The target was an FAD-dependent pyridine nucleotide-disulfide oxidoreductase from Streptosporangiales, or possibly one domain of it.

Target sequence: MALIERECVRQLLESSDPEAALVFVRGDCMVLSEDRIDDEHRRLVVARRRDLDRFLGGGTITEQQVDLLAERLDNAVRDLGA

Starting antibody Fv, numbered sequentially along VH and along VL: VH: QVQLVQSGAEVKKPGASVKVSCKASGYSFTAYFIHWVRQAPGQGLEWVGWIDIFLDITFYAQKFRGRVTMTRDTSISTAYMELSRLRSDDTAVYYCARADRSLPGGAFVYWGRGTLVTVSS VL: QAVLTQPPSVSGAPGQRVTISCTGSSSFNIASNYVHWYQQLPGTAPKLLIYGDNKRPSGVPDRFSGSKSGTSASLAITGLQAEDEADYYCQSSSFADKIWVFGGGTQLTVL

Computed backbone of the complex, before any changes:
């Protein structure tokens, strides 16, 4: 079962806030803008929108990019002990 | 099939730096973190830190912050750990290790054979 | 000081059962974090023996078992054999703190 689903990744990629963060809380993935990240959520950040820039290039987000990032971020969450 | 091949033993003087390598094969190198774990002679295992190969993000155990740097070169599937300002109590075998996505909780399924670093005057 | 506490040594005769405990501390609580166990034979890298508190990887005999209750975990070895003479480590990790911690290790002697 995936811990990081495609829709969560898409929400991060579509954010206009480069500091928006993908957070993993109690088995759920969620995306928060920087102004909504309190200290507790900050410890649970897996990736920020700006961390993904080098993998995207310019242009429209493709389904293949969403798939790749979902897989890699799912692995990252598992590597972090989830 | 998955292999982590580490560089050879090193002998260093106090105050020097050492850079240990860990070459990965048998999997997509960017798919997993690499962890570094050390073991002084006659002592237990001590976690040093991890590097997220995909995002190039690191996290170090507090004991090593300021002296350790973890890097990687994705073109040759190799992770590195550099430890600076060496002292005699840095003498240890340094392992690289990797988890596996099929197992929960970050268990280290794959280990390198270790690199002995000896620090002596 | 190891973050997780293990007895420094245990011993048993061939065919017997031994257990090795692993206890969290005020600095690291294992109650809500998985515990894994490793076997380290002399001169070799550690080998994963038990993961996720109580699961065995392929190739590990069923005479090795793990359990966890509250703040304490245990590795049990039944039908003790001479080749079981090794060092054993527990390990856990925290997603929120992004750290990995090991027990101090237990030297098993087979008498």
């Amino acid at each position: 079962m995936a811990l990081i689903e495609r829709e969560c990744v898409r929400q991060l990629l579509e954010s206009s806030d480069p500091e928006a963060a993908l957070v993993f809380v109690r088995g759920d993935c969620m995306v928060l803008s920087e102004d909504r990240i309190d200290d507790e959520h900050r410890r649970l950040v897996v990736a920020r929108r700006r961390d993904l820039d080098r993998f995207l290039g310019g242009g429209t987000i493709t389904e293949q990019q969403v798939d790749l990032l979902a897989e890699r971020l799912d692995n990252a969450v598992r590597d972090l002990g989830a | 099939q998955v292999q982590l091949v580490q560089s050879g033993a090193e002998v260093k003087k106090p105050g020097a730096s050492v850079k240990v390598s860990c070459k990965a094969s048998g999997y997509s190198f960017t798919a997993y973190f690499i962890h570094w774990v050390r073991q002084a002679p006659g002592q237990g295992l001590e976690w040093v830190g991890w590097i997220d190969i995909f995002l190039d993000i690191t996290f170090y155990a507090q004991k090593f912050r300021g002296r350790v740097t973890m890097t990687r070169d994705t073109s040759i599937s190799t992770a590195y750990m550099e430890l600076s300002r060496l002292r005699s109590d840095d003498t240890a075998v340094y392992y690289c290790a990797r988890a596996d996505r099929s197992l929960p909780g970050g268990a280290f399924v794959y280990w390198g054979r270790g690199t002995l670093v000896t620090v002596s005057s | 000081q190891a973050v997780l506490t293990q007895p420094p040594s245990v011993s048993g005769a061939p065919g017997q059962r031994v257990t090795i405990s692993c206890t969290g501390s005020s600095s690291f609580n294992i109650a809500s974090n998985y515990v894994h166990w490793y076997q380290q034979l002399p001169g070799t890298a550690p080998k994963l023996l038990i993961y996720g508190d109580n699961k065995r990887p392929s190739g590990v005999p069923d005479r090795f078992s793990g359990s966890k209750s509250g703040t304490s975990a245990s590795l049990a070895i039944t039908g003790l054999q001479a080749e079981d003479e090794a060092d054993y480590y527990c390990q856990s990790s925290s997603f929120a703190d992004k750290i990995w911690v090991f027990g101090g290790g237990t030297q098993l002697t087979v008498l």

Every structure and every verdict on binding here came from a prediction, not a measurement.

The first variant was VH D56E/VL S94W. VH Asp56 had only grazed target Arg54, as VL Ser94 had target Leu80. The calculation was indifferent to the pair, and the starting design was kept. Glu56 formed a salt bridge with Arg54, while Trp94 found no lasting partner on the target. The contacts did not explain why the new bridge brought no net gain.

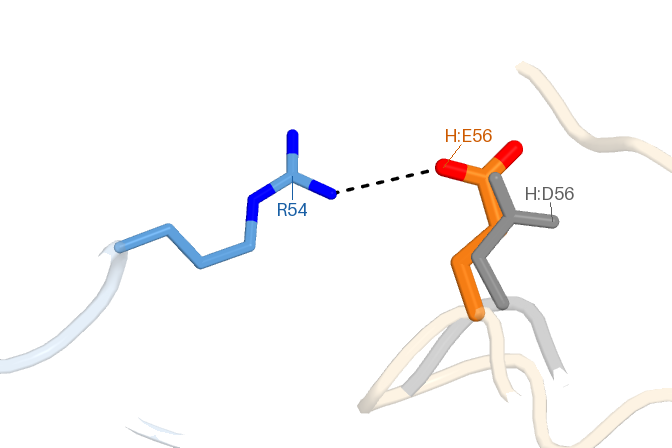
VH D56E beside target Arg54, with the old side chain in gray, the new one in orange and the target in blue. The close-ups each come from a single predicted structure, whose polar contacts are dashed; the text counts only contacts that most of the models share.

VH F33I/G105N came with VL F95S. VH Phe33 had rested against target Ala76, Asp79 and Leu80, with a backbone hydrogen bond to Asp79, and VH Gly105 had skimmed target Gly81 and Ala82. VL Phe95 had nestled among target Phe24, Leu44, Val77 and Leu80. This variant was strongly disfavored by the calculation. Ile33 lost Asp79, Asn105 made little contact, and Ser95 kept only Leu80 while bonding to the Ala82 backbone. CDR-H1 also lost hydrogen bonds to target Arg72 and Asn75. Stripping aromatic rings from a largely hydrophobic surface was the likely cost.

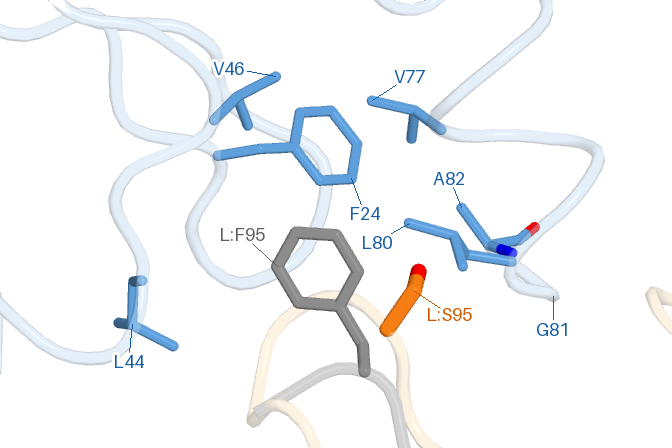
VL F95S among target Phe24, Leu44, Val77, Leu80 and Ala82.

VH A31D replaced a CDR-H1 alanine whose backbone had hydrogen-bonded to target Asn75. The calculation favored the swap, making this the best design so far. Asp31 formed a salt bridge with target Arg72, which apparently outweighed losing both the Asn75 bond and the bond from VH Ser28 to that arginine.

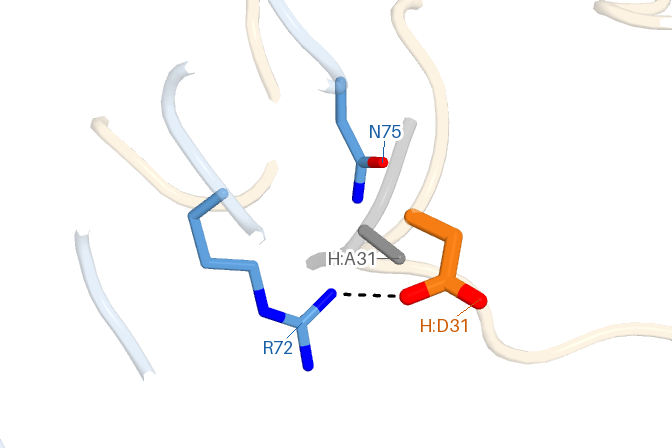
VH A31D with target Arg72 and Asn75.

With Asp31 in place, the next variant added VH L55W/R101E and VL D97E. VH Leu55 had touched target Phe55 and made a backbone hydrogen bond to target Arg54. VH Arg101 had leaned on target Arg78, and VL Asp97 had paired with target Arg43. The combination was heavily disfavored. Trp55 spread over target Leu52, Phe55, Leu69, Arg72 and Leu73, and Glu97 kept the salt bridge, but Glu101 hardly reached the target. VH Phe54 and Ile57 lost contacts, so the tryptophan may have crowded its neighbors. An acid near target Asp79 may also have hurt.

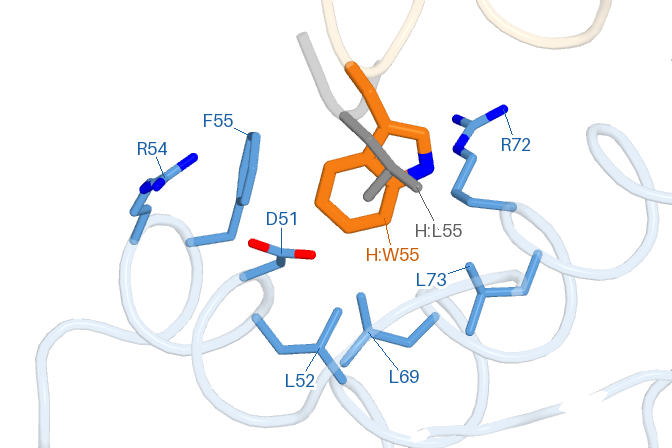
VH L55W with target Leu52, Arg54, Phe55, Leu69, Arg72 and Leu73.

In VH T30W, the outgoing threonine had hydrogen-bonded to target Arg72. The calculation showed no real preference, and Thr30 stayed. Trp30 lay against the same arginine, while VH Leu55 lost touch with target Phe55. The new packing seemed roughly to repay what was given up.

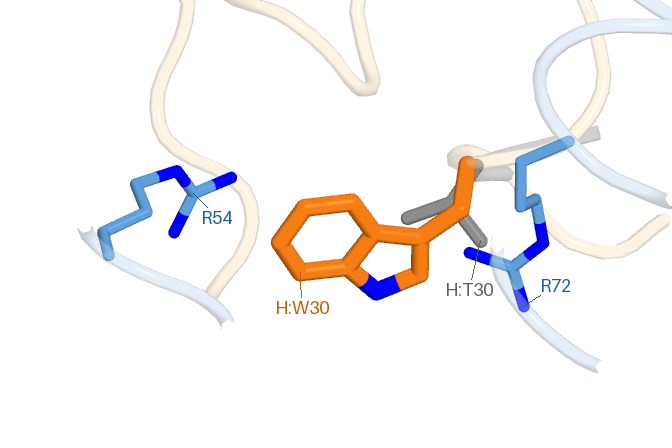
VH T30W near target Arg54 and Arg72.

VH R101K/VL K98I changed both CDR3 loops. VH Arg101 had lain against target Arg78, while VL Lys98 had hydrogen-bonded to the backbone of target Arg43 and Val45 and touched target Leu80. The calculation disfavored this variant by a wide margin. It could not be placed reliably on the target, so there were no new contacts to interpret. Isoleucine's side chain cannot donate hydrogen bonds, which made it a suspect, but the swaps were not tested apart.

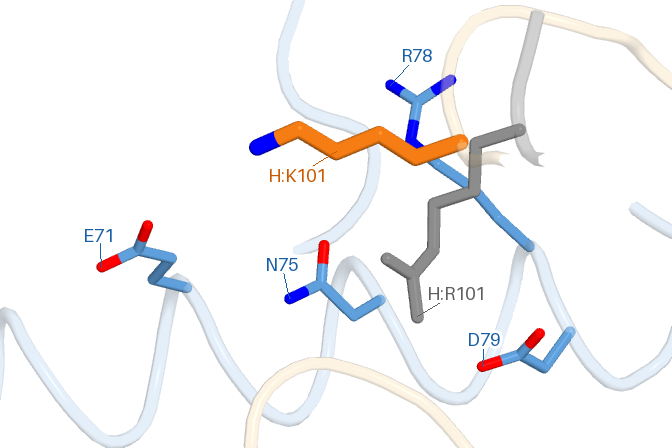
VH R101K with target Asn75, Arg78 and Asp79.

VH I57N/VL K98M replaced the same backbone-binding lysine, along with a CDR-H2 isoleucine that had sat against target Asp51. The pair was sharply disfavored. Asn57 only brushed Asp51, and Met98 only brushed target Arg43. Methionine has much of lysine's reach without its ammonium group, suggesting that the polar tip mattered, although lost packing at VH 57 could have contributed.

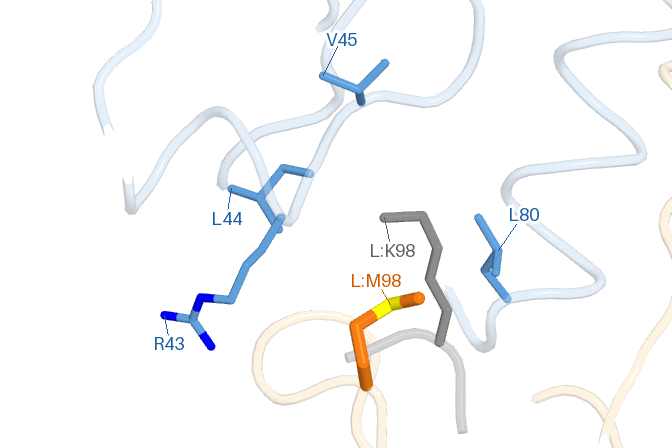
VL K98M beside target Arg43, Leu44, Val45 and Leu80.

VH F33Y added a hydroxyl to the ring that had covered target Ala76, Asp79 and Leu80. On its own, this swap was strongly disfavored by the calculation. Tyr33 held on to Ala76 and Leu80 but lost both the packing and the backbone hydrogen bond with Asp79, just as Ile33 had. The site appeared to fit phenylalanine's shape closely.

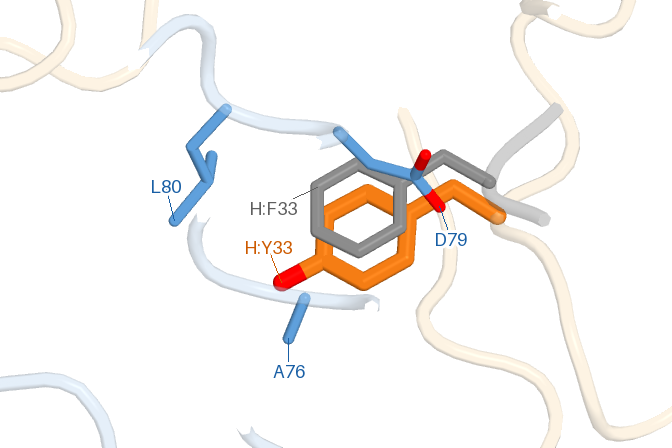
VH F33Y against target Ala76, Asp79 and Leu80.

Next came VH D56Q/G106A. In the best design so far, VH Asp56 had formed a salt bridge with target Arg54, and VH Gly106 had just reached target Gly81. The variant was favored by the calculation, and both swaps were carried forward. Gln56 lay along Arg54, and Ala106 lightly touched target Asp79 and Gly81. VH Leu55 picked up target Leu73, and framework VH Arg72 no longer sat close to target Arg54. Better packing or less repulsion may have helped, but neither swap could be credited alone.

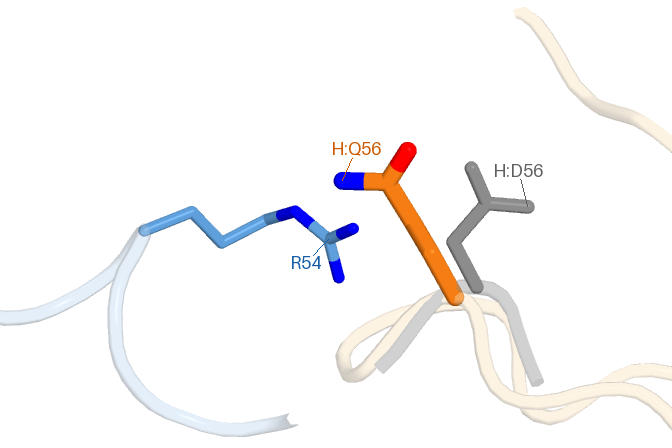
VH D56Q beside target Arg54.

VH D31G/I57E removed the aspartate paired with target Arg72 and the isoleucine resting on target Asp51. The calculation heavily disfavored the result. Gly31 made a backbone hydrogen bond to target Asn75, and VH Ser28 and Thr30 bonded to target Arg72, but the salt bridge was gone. Glu57 put a negative charge next to Asp51, which probably compounded the loss.

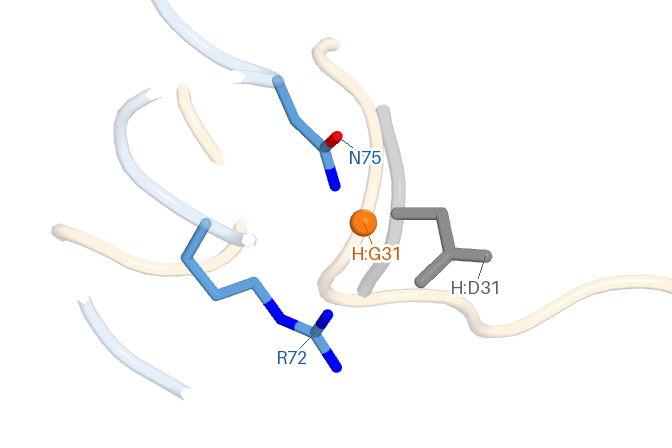
VH D31G with target Arg72 and Asn75.

Another variant combined VH F54V/R101G with VL A96S. VH Phe54 had contacted target Phe55, Leu68 and Arg72. VH Arg101 by now lay across target Asn75 and Arg78, bonding to the Asn75 backbone and forming a salt bridge with target Asp79. VL Ala96 had merely skirted target Arg43 and Leu44. The set was strongly disfavored, and no dependable model of the complex emerged. Losing the large VH side chains was a plausible cause, though there were no contacts to confirm it.

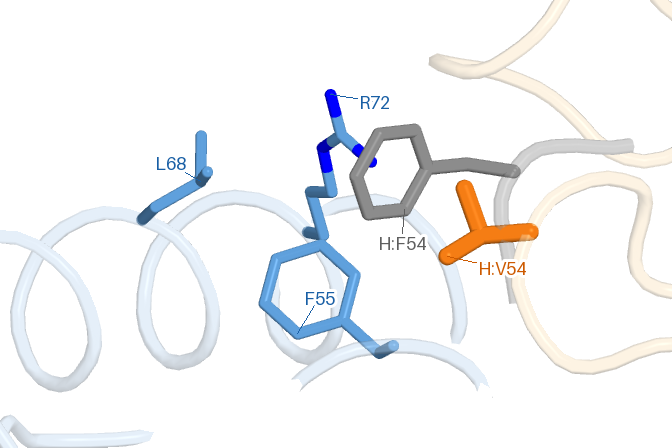
VH F54V with target Phe55, Leu68 and Arg72.

VH D31A restored the starting alanine in place of the aspartate bridged to target Arg72. It was disfavored by the calculation, and the best design so far stood. Ala31 regained its backbone hydrogen bond to target Asn75. The result mirrored the earlier A31D swap and suggested that, with nothing else changed, the salt bridge was worth more.

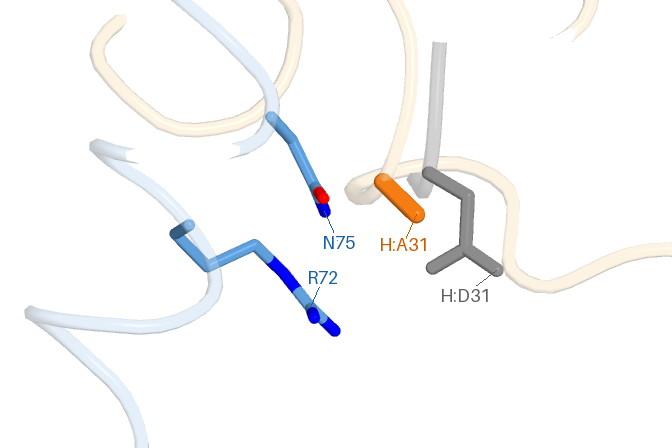
VH D31A with target Arg72 and Asn75.

VH F54Y/VL K98W altered the ring that met target Phe55, Leu68 and Arg72, and the lysine that held the backbone of target Arg43 and Val45. The calculation disfavored this pair severely. Tyr54 lost Leu68, while Trp98 lay against target Leu44, Val45 and Val46 without the lysine's hydrogen bonds. VH Phe33 also lost its bond to target Asp79. Bulk seemed a poor substitute for those bonds, and the hydroxyl may have suited the hydrophobic patch badly.

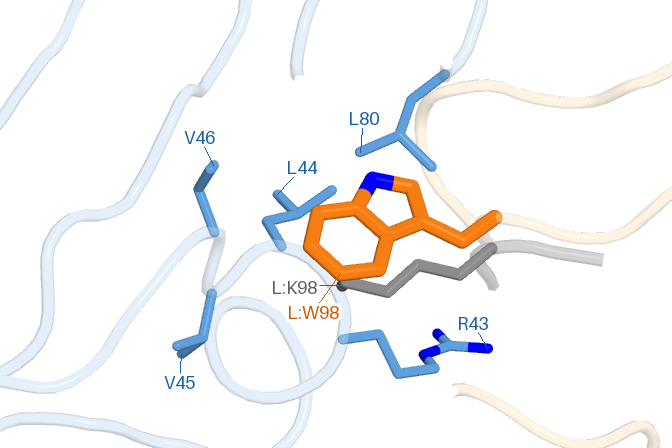
VL K98W among target Arg43, Leu44, Val45, Val46 and Leu80.

In VH D31A/D52N/R101H, the outgoing Asp31 had paired with target Arg72, and Asp52 had made glancing contact with target Ala76. Arg101 had engaged target Asn75, Arg78 and Asp79. Favored by the calculation, this variant became the best design so far. His101 kept the bond to the Asn75 backbone, hydrogen-bonded to Asp79 and fitted against Asn75, Arg78 and Asp79. Ala31 bonded to Asn75 through its backbone, VH Ser28 and Thr30 bonded to target Arg72, and Asn52 still only grazed Ala76. Since D31A alone had been disfavored, the gain probably came from His101, Asn52 or the combination.

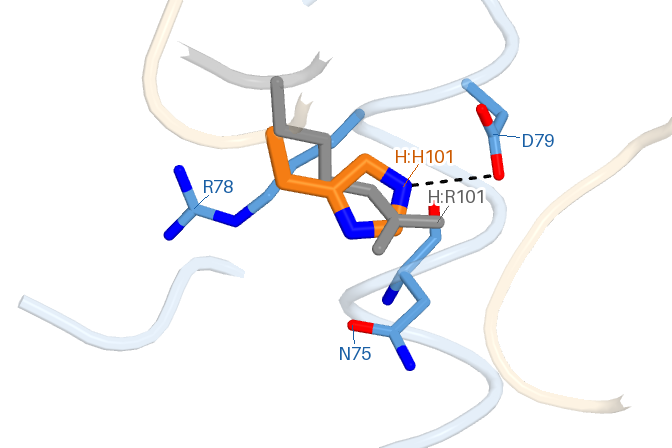
VH R101H with target Asn75, Arg78 and Asp79.

VH H101D then replaced the histidine spanning target Asn75, Arg78 and Asp79. The calculation disfavored the swap. Asp101 retained only the contact with Arg78, and the hydrogen bonds vanished. As with Glu101 earlier, an acid looked ill suited to a position so near Asp79.

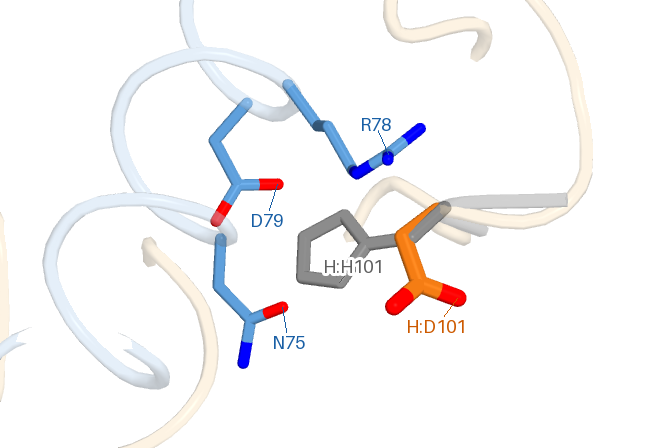
VH H101D with target Asn75, Arg78 and Asp79.

VH S28T/VL K55E changed a serine hydrogen-bonded to target Arg72 and a CDR-L2 lysine with no persistent target contact. The variant was neither favored nor disfavored, and was not kept. Thr28 scarcely reached the arginine, and Glu55 stayed off the interface. The Ser28 bond therefore appeared to contribute little.

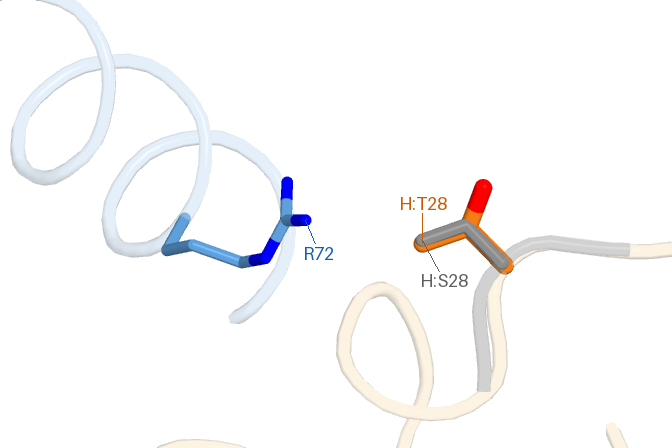
VH S28T beside target Arg72.

VH I57Y/H101N was tried with VL K98W. VH Ile57 had rested on target Asp51, VH His101 had spanned target Asn75, Arg78 and Asp79, and VL Lys98 had held the backbone of target Arg43 and Val45. The variant was disfavored by the calculation. Tyr57 hydrogen-bonded to Asp51 and the target Arg48 backbone, while Asn101 bonded only to Asn75. Trp98 kept the Arg43 backbone bond and touched target Leu80 but lost Val45. The tyrosine's gains may have been too small to offset the other losses.

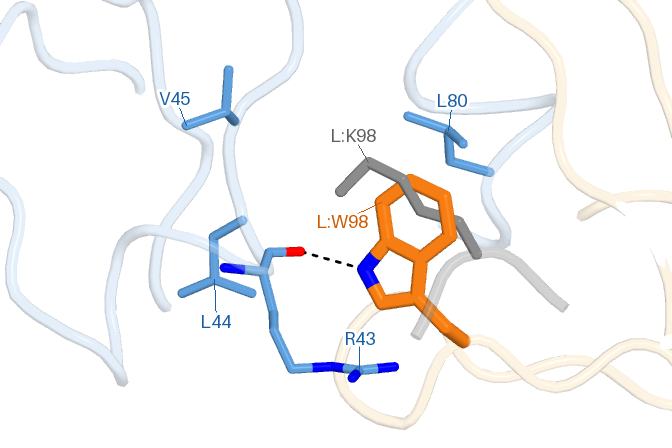
VL K98W with target Arg43, Leu44, Val45 and Leu80.

The best design overall carried VH D52N/D56Q/R101H/G106A, with VH 31 back at alanine and VL unchanged. The calculation strongly favored it over the start, and its interface was predicted with confidence.

Final sequence: VH: QVQLVQSGAEVKKPGASVKVSCKASGYSFTAYFIHWVRQAPGQGLEWVGWINIFLQITFYAQKFRGRVTMTRDTSISTAYMELSRLRSDDTAVYYCARADHSLPGAAFVYWGRGTLVTVSS VL: QAVLTQPPSVSGAPGQRVTISCTGSSSFNIASNYVHWYQQLPGTAPKLLIYGDNKRPSGVPDRFSGSKSGTSASLAITGLQAEDEADYYCQSSSFADKIWVFGGGTQLTVL

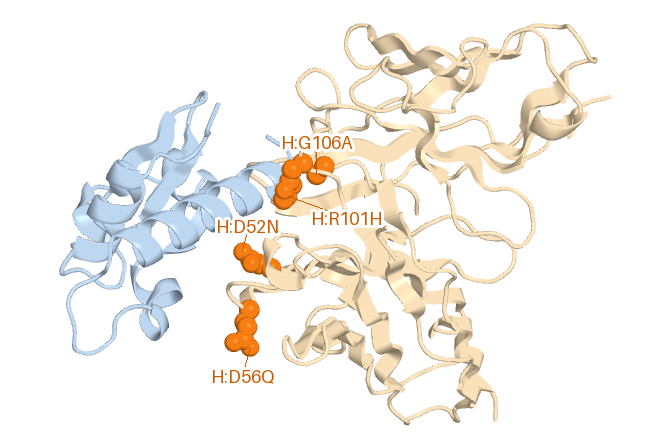
The whole final complex, with the target in pale blue, the binder in pale orange and the side chains that differ from the start as orange spheres.

Taken together, the predictions favored aromatic cover for the target's hydrophobic surface. VH Phe33 sat over target Ala76, Asp79 and Leu80, VH Phe54 against target Phe55, Leu68 and Leu69, and VL Phe95 among target Phe24, Leu44, Val77 and Leu80. Of these, only Phe33 was tested alone. VH Trp50 and VL Trp100 also met target Leu80 but were never varied.

Around that core, the preferred design had lysine at VL 98 to donate hydrogen bonds to the target backbone, an acid at VL 97 facing target Arg43, and histidine at VH 101 to engage target Asn75 and Asp79. Neutral amides at VH 52 and 56 and alanine at VH 106 were favored in combinations. Target Arg72 accepted hydrogen bonds from CDR-H1 or a salt bridge from VH Asp31, which beat alanine in single swaps but was never tried alongside VH His101.

The predictions argued against tyrosine at VH 33 and an acid at VH 101. On the weaker evidence of combined swaps, they also argued against shrinking the phenylalanines, replacing VL Lys98, or putting an acid at VH 57 beside target Asp51. Extra contacts from a bulkier side chain were not in themselves a sign of better predicted binding.